Replacements in an antibody against an IS402-like domain

The surface covered by this antibody combined helices bearing aromatic side chains and an arginine with neighbouring loops that offered a lysine and exposed backbone. It belonged to an insertion element IS402-like domain-containing protein from Bacilli. All structures and binding outcomes here were computed, and none came from an assay.

Target sequence: MQHFSHHYQSDISRQQFDLIRQDLEASRKRTHPKHIDPYDIFCAMLYVLKNGCTWRDLPADYPKWSTVYYYWMSWSKAPTPDKPALLTQVLKKLSLIDD

Starting antibody Fv: VH: EVQLVQSGAEVKKPGSSVKVSCKASGYDSDYYAIHWVRQAPGQGLEWIGEIIVVNETKNYNQKFKDRATLTVDKSTSTAYMELSSLRSEDTAVYYCARVDLMNELSDAFDIWGQGTLVTVSS VL: DIQMTQSPSSVSASVGDRVTITCKASQGVRNYLAWYQQKPGKSPKLLIYAASNLASGVPSRFSDSGSGTDFTLTISSLQPEDFATYFCQQELRLPFTFGGGTKVEIK

Co-folded model of the target and the binder:
Amino acid sequence: MQHFSHHYQSDISRQQFDLIRQDLEASRKRTHPKHIDPYDIFCAMLYVLKNGCTWRDLPADYPKWSTVYYYWMSWSKAPTPDKPALLTQVLKKLSLIDD
Amino acid sequence: EVQLVQSGAEVKKPGSSVKVSCKASGYDSDYYAIHWVRQAPGQGLEWIGEIIVVNETKNYNQKFKDRATLTVDKSTSTAYMELSSLRSEDTAVYYCARVDLMNELSDAFDIWGQGTLVTVSS
Amino acid sequence: DIQMTQSPSSVSASVGDRVTITCKASQGVRNYLAWYQQKPGKSPKLLIYAASNLASGVPSRFSDSGSGTDFTLTISSLQPEDFATYFCQQELRLPFTFGGGTKVEIK
Repeated sequence: MQHFSHHYQSDISRQQFDLIRQDLEASRKRTHPKHIDPYDIFCAMLYVLKNGCTWRDLPADYPKWSTVYYYWMSWSKAPTPDKPALLTQVLKKLSLIDD
Repeated sequence: EVQLVQSGAEVKKPGSSVKVSCKASGYDSDYYAIHWVRQAPGQGLEWIGEIIVVNETKNYNQKFKDRATLTVDKSTSTAYMELSSLRSEDTAVYYCARVDLMNELSDAFDIWGQGTLVTVSS
Repeated sequence: DIQMTQSPSSVSASVGDRVTITCKASQGVRNYLAWYQQKPGKSPKLLIYAASNLASGVPSRFSDSGSGTDFTLTISSLQPEDFATYFCQQELRLPFTFGGGTKVEIK
């Protein structure tokens, strides 16, 4: 498991992330080795969403941008037109966006 | 087994266009990118651009952005690179190569097509 | 653009020799560096990714050391199938860029 050193204002605590950890872990498709804690991936997404930077401009303290981008594409995909994407659901659970 | 198979060699005149195909087989998802790289005779490798298959996002090397067009046909799992306004210095072997977006460690090219020789001469 | 400089451009070596190839990036690339082997008339083959990881099926005689800007590919005991051209590539930023190559030749 790779370790990351990010400490940005947009990061949530690991304790707060644990409220949604299982939702995100259950979604990971699994024919490939997992080297990165979803906490670090999610914090990188929060950085992009809150700072408005491009994915390729993620600070080096986060996982590589293409990994973060892959999970953003995967978690942002609504399973049906009537159901919210997983990312939307977990952001609401954490009260980071309004209903 | 995952493979990339490219179209055959082409001979072109200056000012014309070429379209090289790259058919992916053995894949079970759209979470990969196809990159295009060329190698002029006796020279090194030059990156042309990428297309991310799942959403067709494209990025081009600035040198080629006015002449190169990258597309993908998801129904046939085939990527295409078109290069227009050909010059003699475009003579090269053109490769497609894969980046596996599900690989959390690397964006290296883990699978390469066999290459397509494009010769531009009068 | 991140410029990649390889040296030497060629190496004459014998079977059993230790061969080292250096690759220098014009800006730090952390561990985002790959090495490729290319035999005449063939496409490149991935040897090492993310600076320290051997690709599937690559013999353990191949290794990389370094990070940031300075990287070294080592072949600990050259075999007949290792005579080829080797390229480094930074995998951090677009456009992806390659070293100029190092040809490893018999002798």

Numbering runs sequentially along each chain rather than by an antibody scheme. Antibody residues are marked heavy or light, and all others belong to the target. In the starting model, the third heavy-chain loop, CDR-H3, made much of the contact, while heavy Tyr31 lay against Tyr70 and Met73 and the light chain reached Arg56, Ala60 and Lys64.

For the first variant, heavy D28T, the prediction was that binding went up. Neither aspartate nor threonine at this CDR-H1 position kept a steady hold on the target. Elsewhere, heavy Glu104 gained packing against Pro33 and Lys34 and a hydrogen bond to the Lys34 backbone. Removing a negative charge may have helped indirectly, but the contacts did not show how. This variant became the working design.

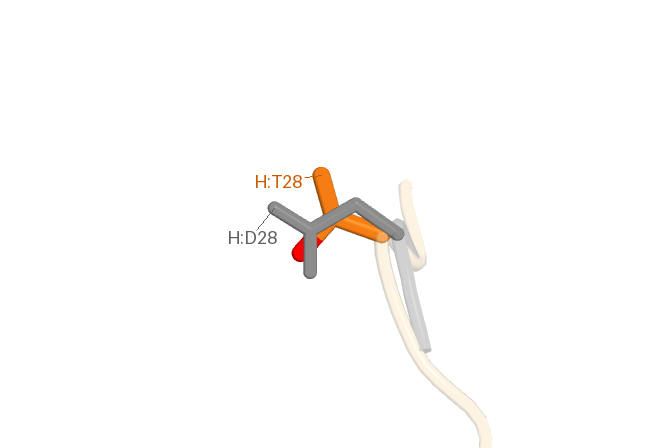
Heavy D28T, with the old side chain gray and the new one orange, and no target residue (blue in other close-ups) near enough to draw. Here and below, any dashes link polar atoms that lie close in one sampled model; the description keeps to bonds found in a majority of the models.

Predicted affinity after heavy D107G + light R30E stood far below that of the working design. Heavy Asp107, in CDR-H3, had formed salt bridges with Arg56 and Lys64 and a hydrogen bond with Trp65. Light Arg30, in CDR-L1, had paired with Asp61 and bonded to the Ala60 backbone. The variant could not be placed reliably on the target. Both replacements removed a complementary charge, a plausible cause, although their shares could not be separated.

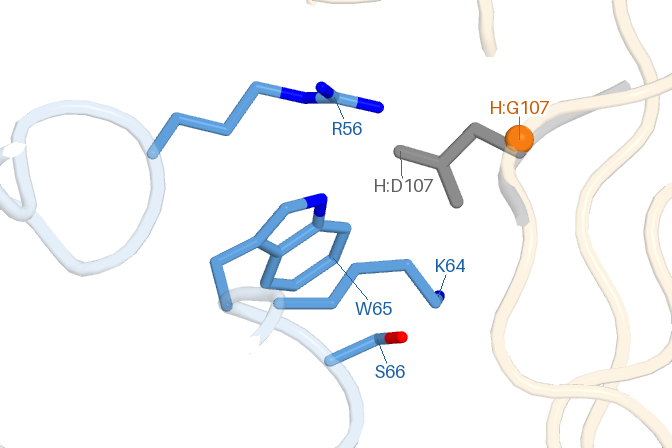
Heavy D107G, laid onto the earlier pose beside target Arg56, Lys64, Trp65 and Ser66.

Heavy D107Q left the antibody a weaker predicted binder. Glutamine still rested against Lys64 and hydrogen-bonded to Arg56 and Trp65, but a neutral amide cannot form salt bridges. This suggested that the two basic target residues favored a negative charge over polarity alone.

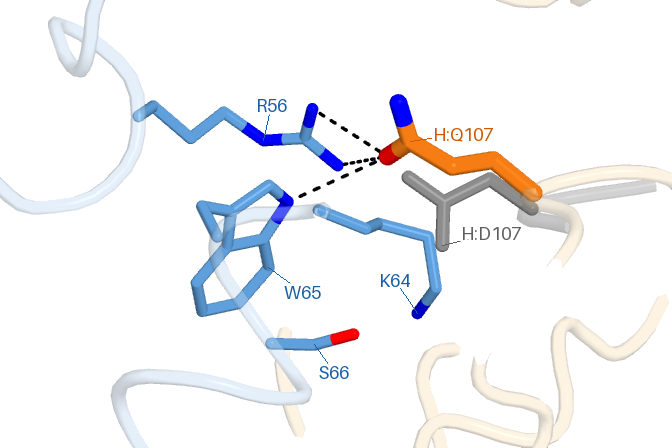
Heavy D107Q among target Arg56, Lys64, Trp65 and Ser66.

The heavy E50D variant was expected to bind less tightly than the working design. Glutamate at this CDR-H2 position had formed a salt bridge with Arg56, whereas aspartate, one methylene shorter, made no lasting contact. The bridge from heavy Asp107 to Arg56 also disappeared, as did a backbone hydrogen bond from heavy Leu101 to Ser66. The charge was apparently useful only with enough reach.

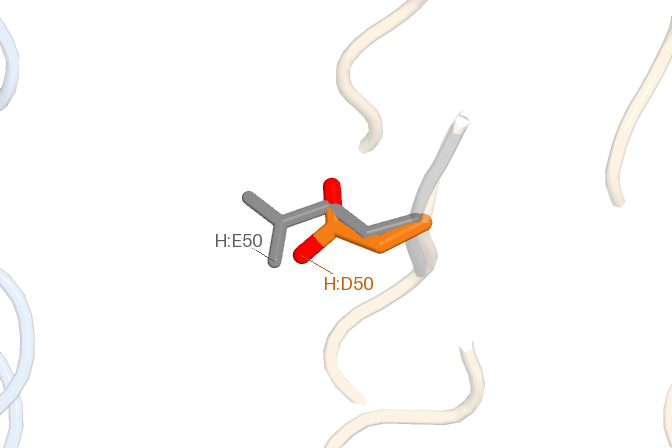
Heavy E50D, with no target residue close enough to be shown.

The computed call for heavy L101F was that binding went down. Leucine in CDR-H3 had nestled against Trp65 and Ser66, and phenylalanine extended that contact to Tyr69 and Tyr70. However, its backbone bond to Ser66 was lost, and heavy Tyr31 gave up its packing on Tyr69 and its hydrogen bonds to the backbone of Ser66 and Tyr70. The larger ring probably competed for space that a neighbour already used well.

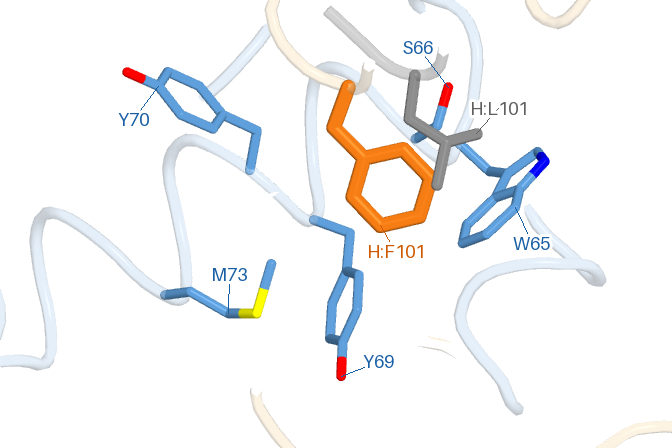
Heavy L101F beside target Trp65, Ser66, Tyr69, Tyr70 and Met73.

Modelled affinity after light R30S + light R93K stood about level with that of the working design. Serine lost the contacts with Ala60 and Asp61, and lysine did not reproduce the hydrogen bonds from light Arg93, in CDR-L3, to the backbone of Arg56 and Leu58. Light Tyr32 meanwhile settled against Lys64. Either the arginines contributed little, or the new packing offset their loss.

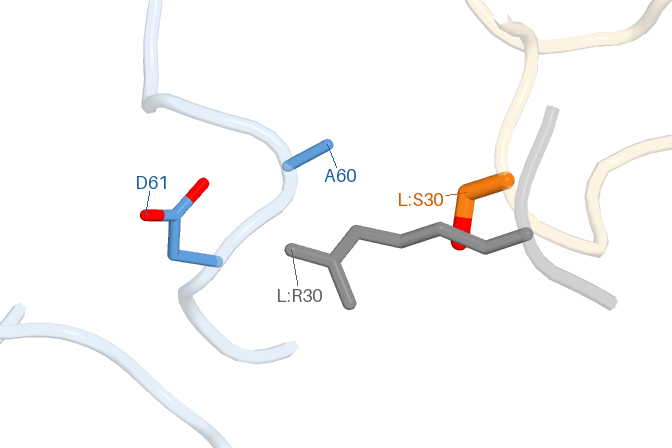
Light R30S near target Ala60 and Asp61.

Light R30D left the antibody about as good a binder in the prediction. Aspartate still touched Ala60 but lost the backbone bond there and the salt bridge to Asp61. Light Tyr32 again met Lys64, while heavy Glu104 lost contacts with Lys34 and His35. Tolerance of a reversed charge implied that the bridge to Asp61 was dispensable, and pointed to heavy D107G as the likelier cause of the earlier large drop. The working design stayed unchanged.

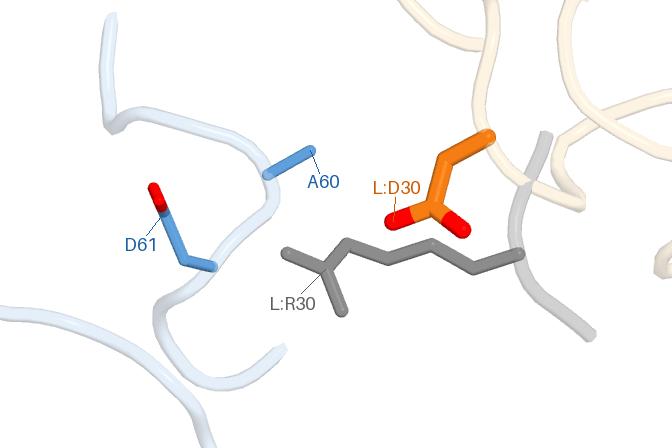
Light R30D near target Ala60 and Asp61.

The heavy I52M variant was predicted to hold the target less firmly than the working design. Isoleucine in CDR-H2 had packed against Trp65, and the longer methionine reached Tyr69 as well. Contacts appeared elsewhere, including a salt bridge from heavy Glu104 to target Arg28, but heavy Tyr31 suffered the same losses as with heavy L101F. Disturbing that tyrosine seemed to outweigh the gains.

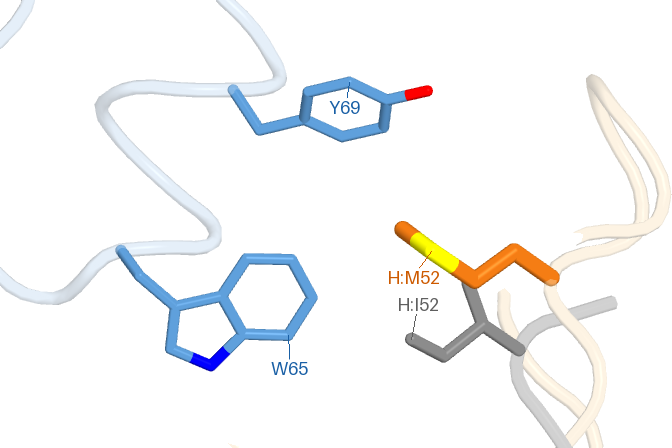
Heavy I52M against target Trp65 and Tyr69.

For heavy Y31L + heavy N55V, the forecast was that binding fell sharply. Leucine in CDR-H1 kept the packing on Tyr70 and Met73 but lost Tyr69 and the bonds to the target backbone. Valine in CDR-H2 leaned on Tyr69, where asparagine had made a hydrogen bond. Heavy Leu101 also let go of Ser66. Nonpolar contact appeared a poor substitute for hydrogen bonding along this helix, though neither replacement was tested alone.

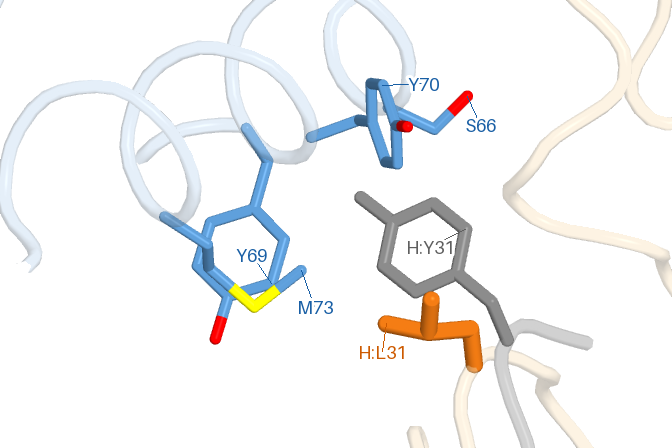
Heavy Y31L alongside target Ser66, Tyr69, Tyr70 and Met73.

Computed affinity after heavy S106Q stood below that of the working design. Serine in CDR-H3 had only grazed Lys64, and glutamine bonded to it through its own backbone. In exchange, heavy Glu104 and heavy Leu105 lost contacts with His35, so the longer side chain may have shifted the loop.

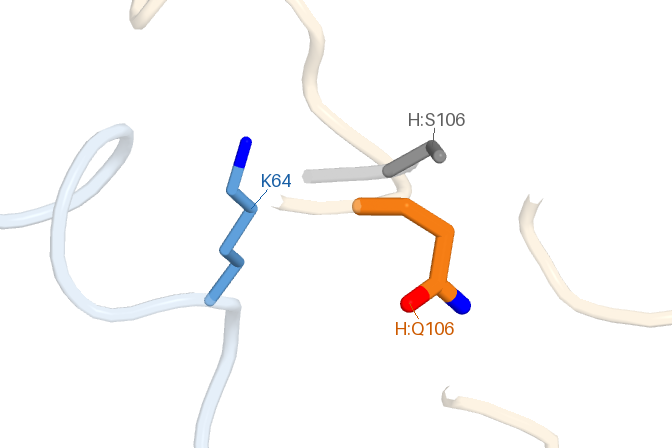
Heavy S106Q next to target Lys64.

Heavy S106P + light L94T left the antibody a far weaker predicted binder. Proline, like serine, scarcely met Lys64, while threonine in CDR-L3 gave up most of leucine's packing against Arg56. Heavy Glu104 came away from Pro33 and Lys34. Proline's restricted backbone may have reshaped CDR-H3, and Arg56 may have lost useful cover, but the pair did not reveal which mattered more.

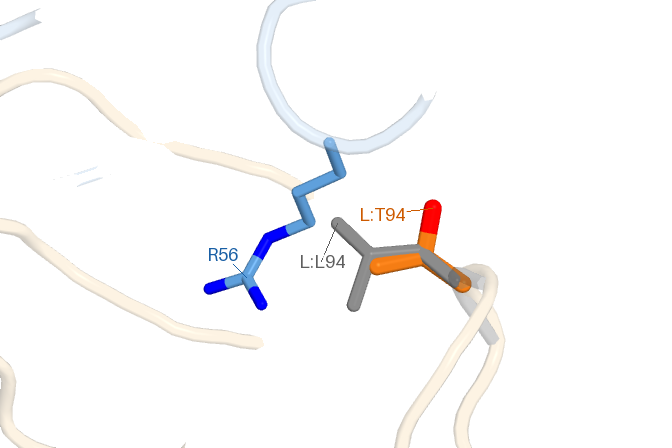
Light L94T by target Arg56, with the old antibody laid onto the new pose.

The heavy D107Y variant was expected to bind far less tightly than the working design. No dependable bound arrangement emerged, so its contacts could not be read. A bulky, neutral ring presumably fitted poorly where a small acid had linked Arg56, Lys64 and Trp65.

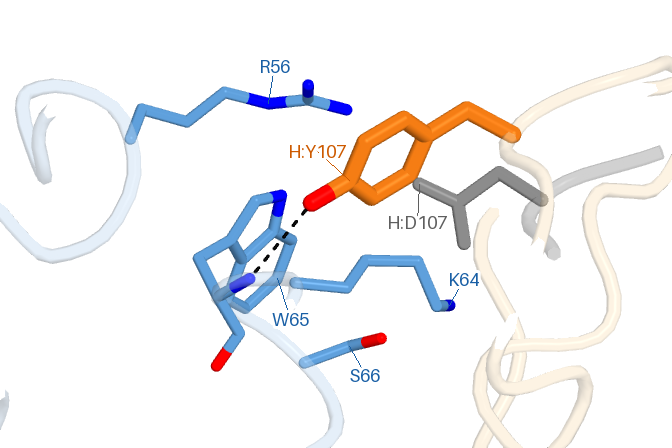
Heavy D107Y with target Arg56, Lys64, Trp65 and Ser66.

The call for heavy M102F was that predicted binding rose. Both side chains at this CDR-H3 position lay against Tyr70, and heavy Glu104 actually lost contacts with Lys34 and His35, so the contacts alone did not explain the gain. A rigid aromatic ring may have matched the tyrosine better than flexible methionine did. The replacement joined heavy D28T in the working design.

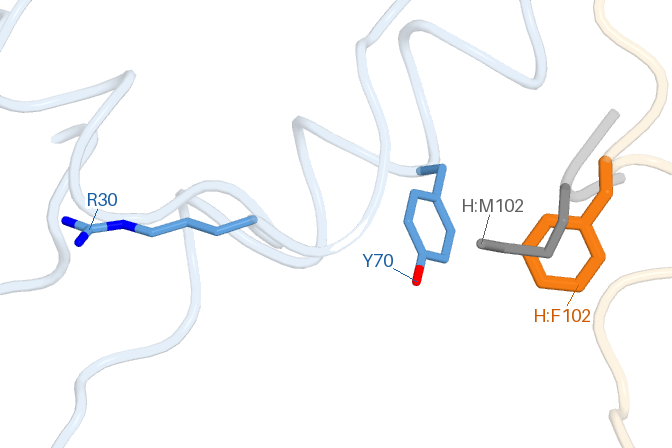
Heavy M102F with target Arg30 and Tyr70.

Predicted affinity after light R30S + light E91D stood above that of the updated working design. Serine gave up the bridge to Asp61 and merely brushed Ala60, and neither acid at light position 91, in CDR-L3, held a steady contact. The gains gathered around Lys64, which acquired a backbone bond from heavy Ser106 and packing from heavy Asp107 and light Tyr32. Smaller side chains perhaps let the loops close around this lysine, though neither replacement could be credited alone. Both were carried forward.

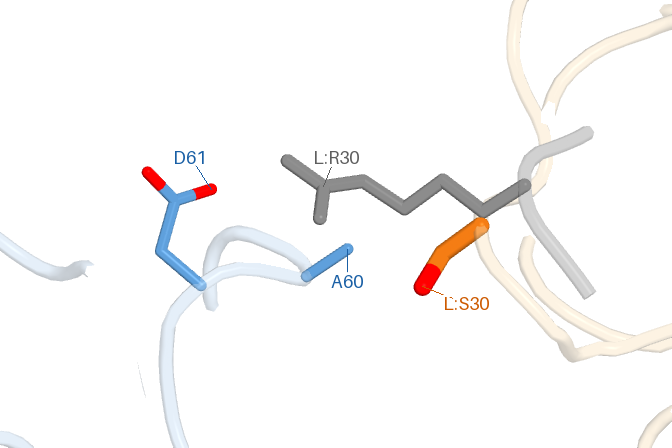
Light R30S shown with target Ala60 and Asp61.

Heavy Y31F + light Y32E left the antibody a weaker binder in the model. Phenylalanine preserved the packing along the helix but, lacking a hydroxyl, lost the bonds to the backbone of Ser66 and Tyr70. Glutamate in CDR-L1 formed no stable pair with Lys64, on which tyrosine had rested, and light Leu92 parted from Ala60. Either replacement could have accounted for the decline.

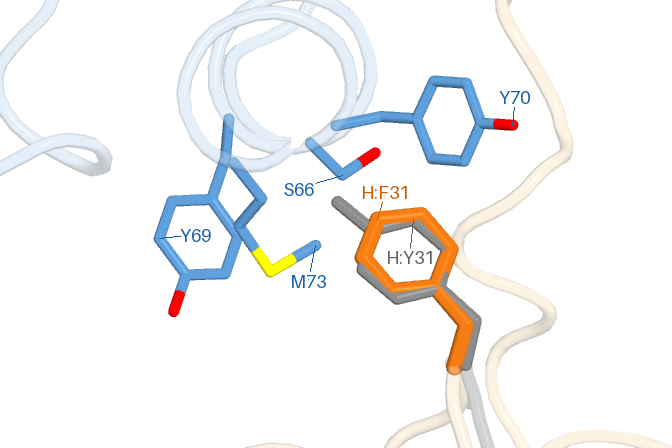
Heavy Y31F against target Ser66, Tyr69, Tyr70 and Met73.

The best design overall carried heavy D28T + heavy M102F + light R30S + light E91D. It was predicted to bind far better than the start, with a confidently modelled interface.

Final design: VH: EVQLVQSGAEVKKPGSSVKVSCKASGYTSDYYAIHWVRQAPGQGLEWIGEIIVVNETKNYNQKFKDRATLTVDKSTSTAYMELSSLRSEDTAVYYCARVDLFNELSDAFDIWGQGTLVTVSS VL: DIQMTQSPSSVSASVGDRVTITCKASQGVSNYLAWYQQKPGKSPKLLIYAASNLASGVPSRFSDSGSGTDFTLTISSLQPEDFATYFCQQDLRLPFTFGGGTKVEIK

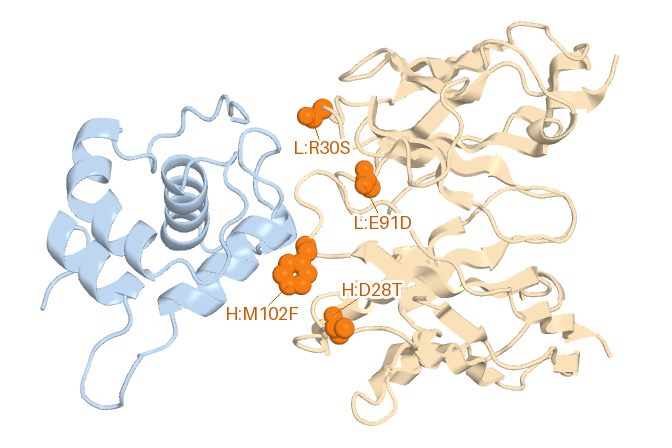
The whole final complex, with the target pale blue, the antibody pale orange and the side chains that differ from the start as orange spheres.

The predictions favored a binder that met target Arg56 and Lys64 with well-placed acids: aspartate at heavy 107 and the longer glutamate at heavy 50. Along the aromatic helix they favored isoleucine at heavy 52 and leucine at heavy 101 against Trp65, and phenylalanine at heavy 102 against Tyr70. Paired replacements gave less direct support for keeping the hydrogen bonds of heavy Tyr31 and heavy Asn55 and the packing of light Tyr32 and light Leu94. Light position 30 needed no positive charge, and heavy 106 did best as serine. The changes to avoid were neutralizing heavy Asp107, shortening heavy Glu50, and adding bulk or reach that cost heavy Tyr31 its bonds to the target backbone.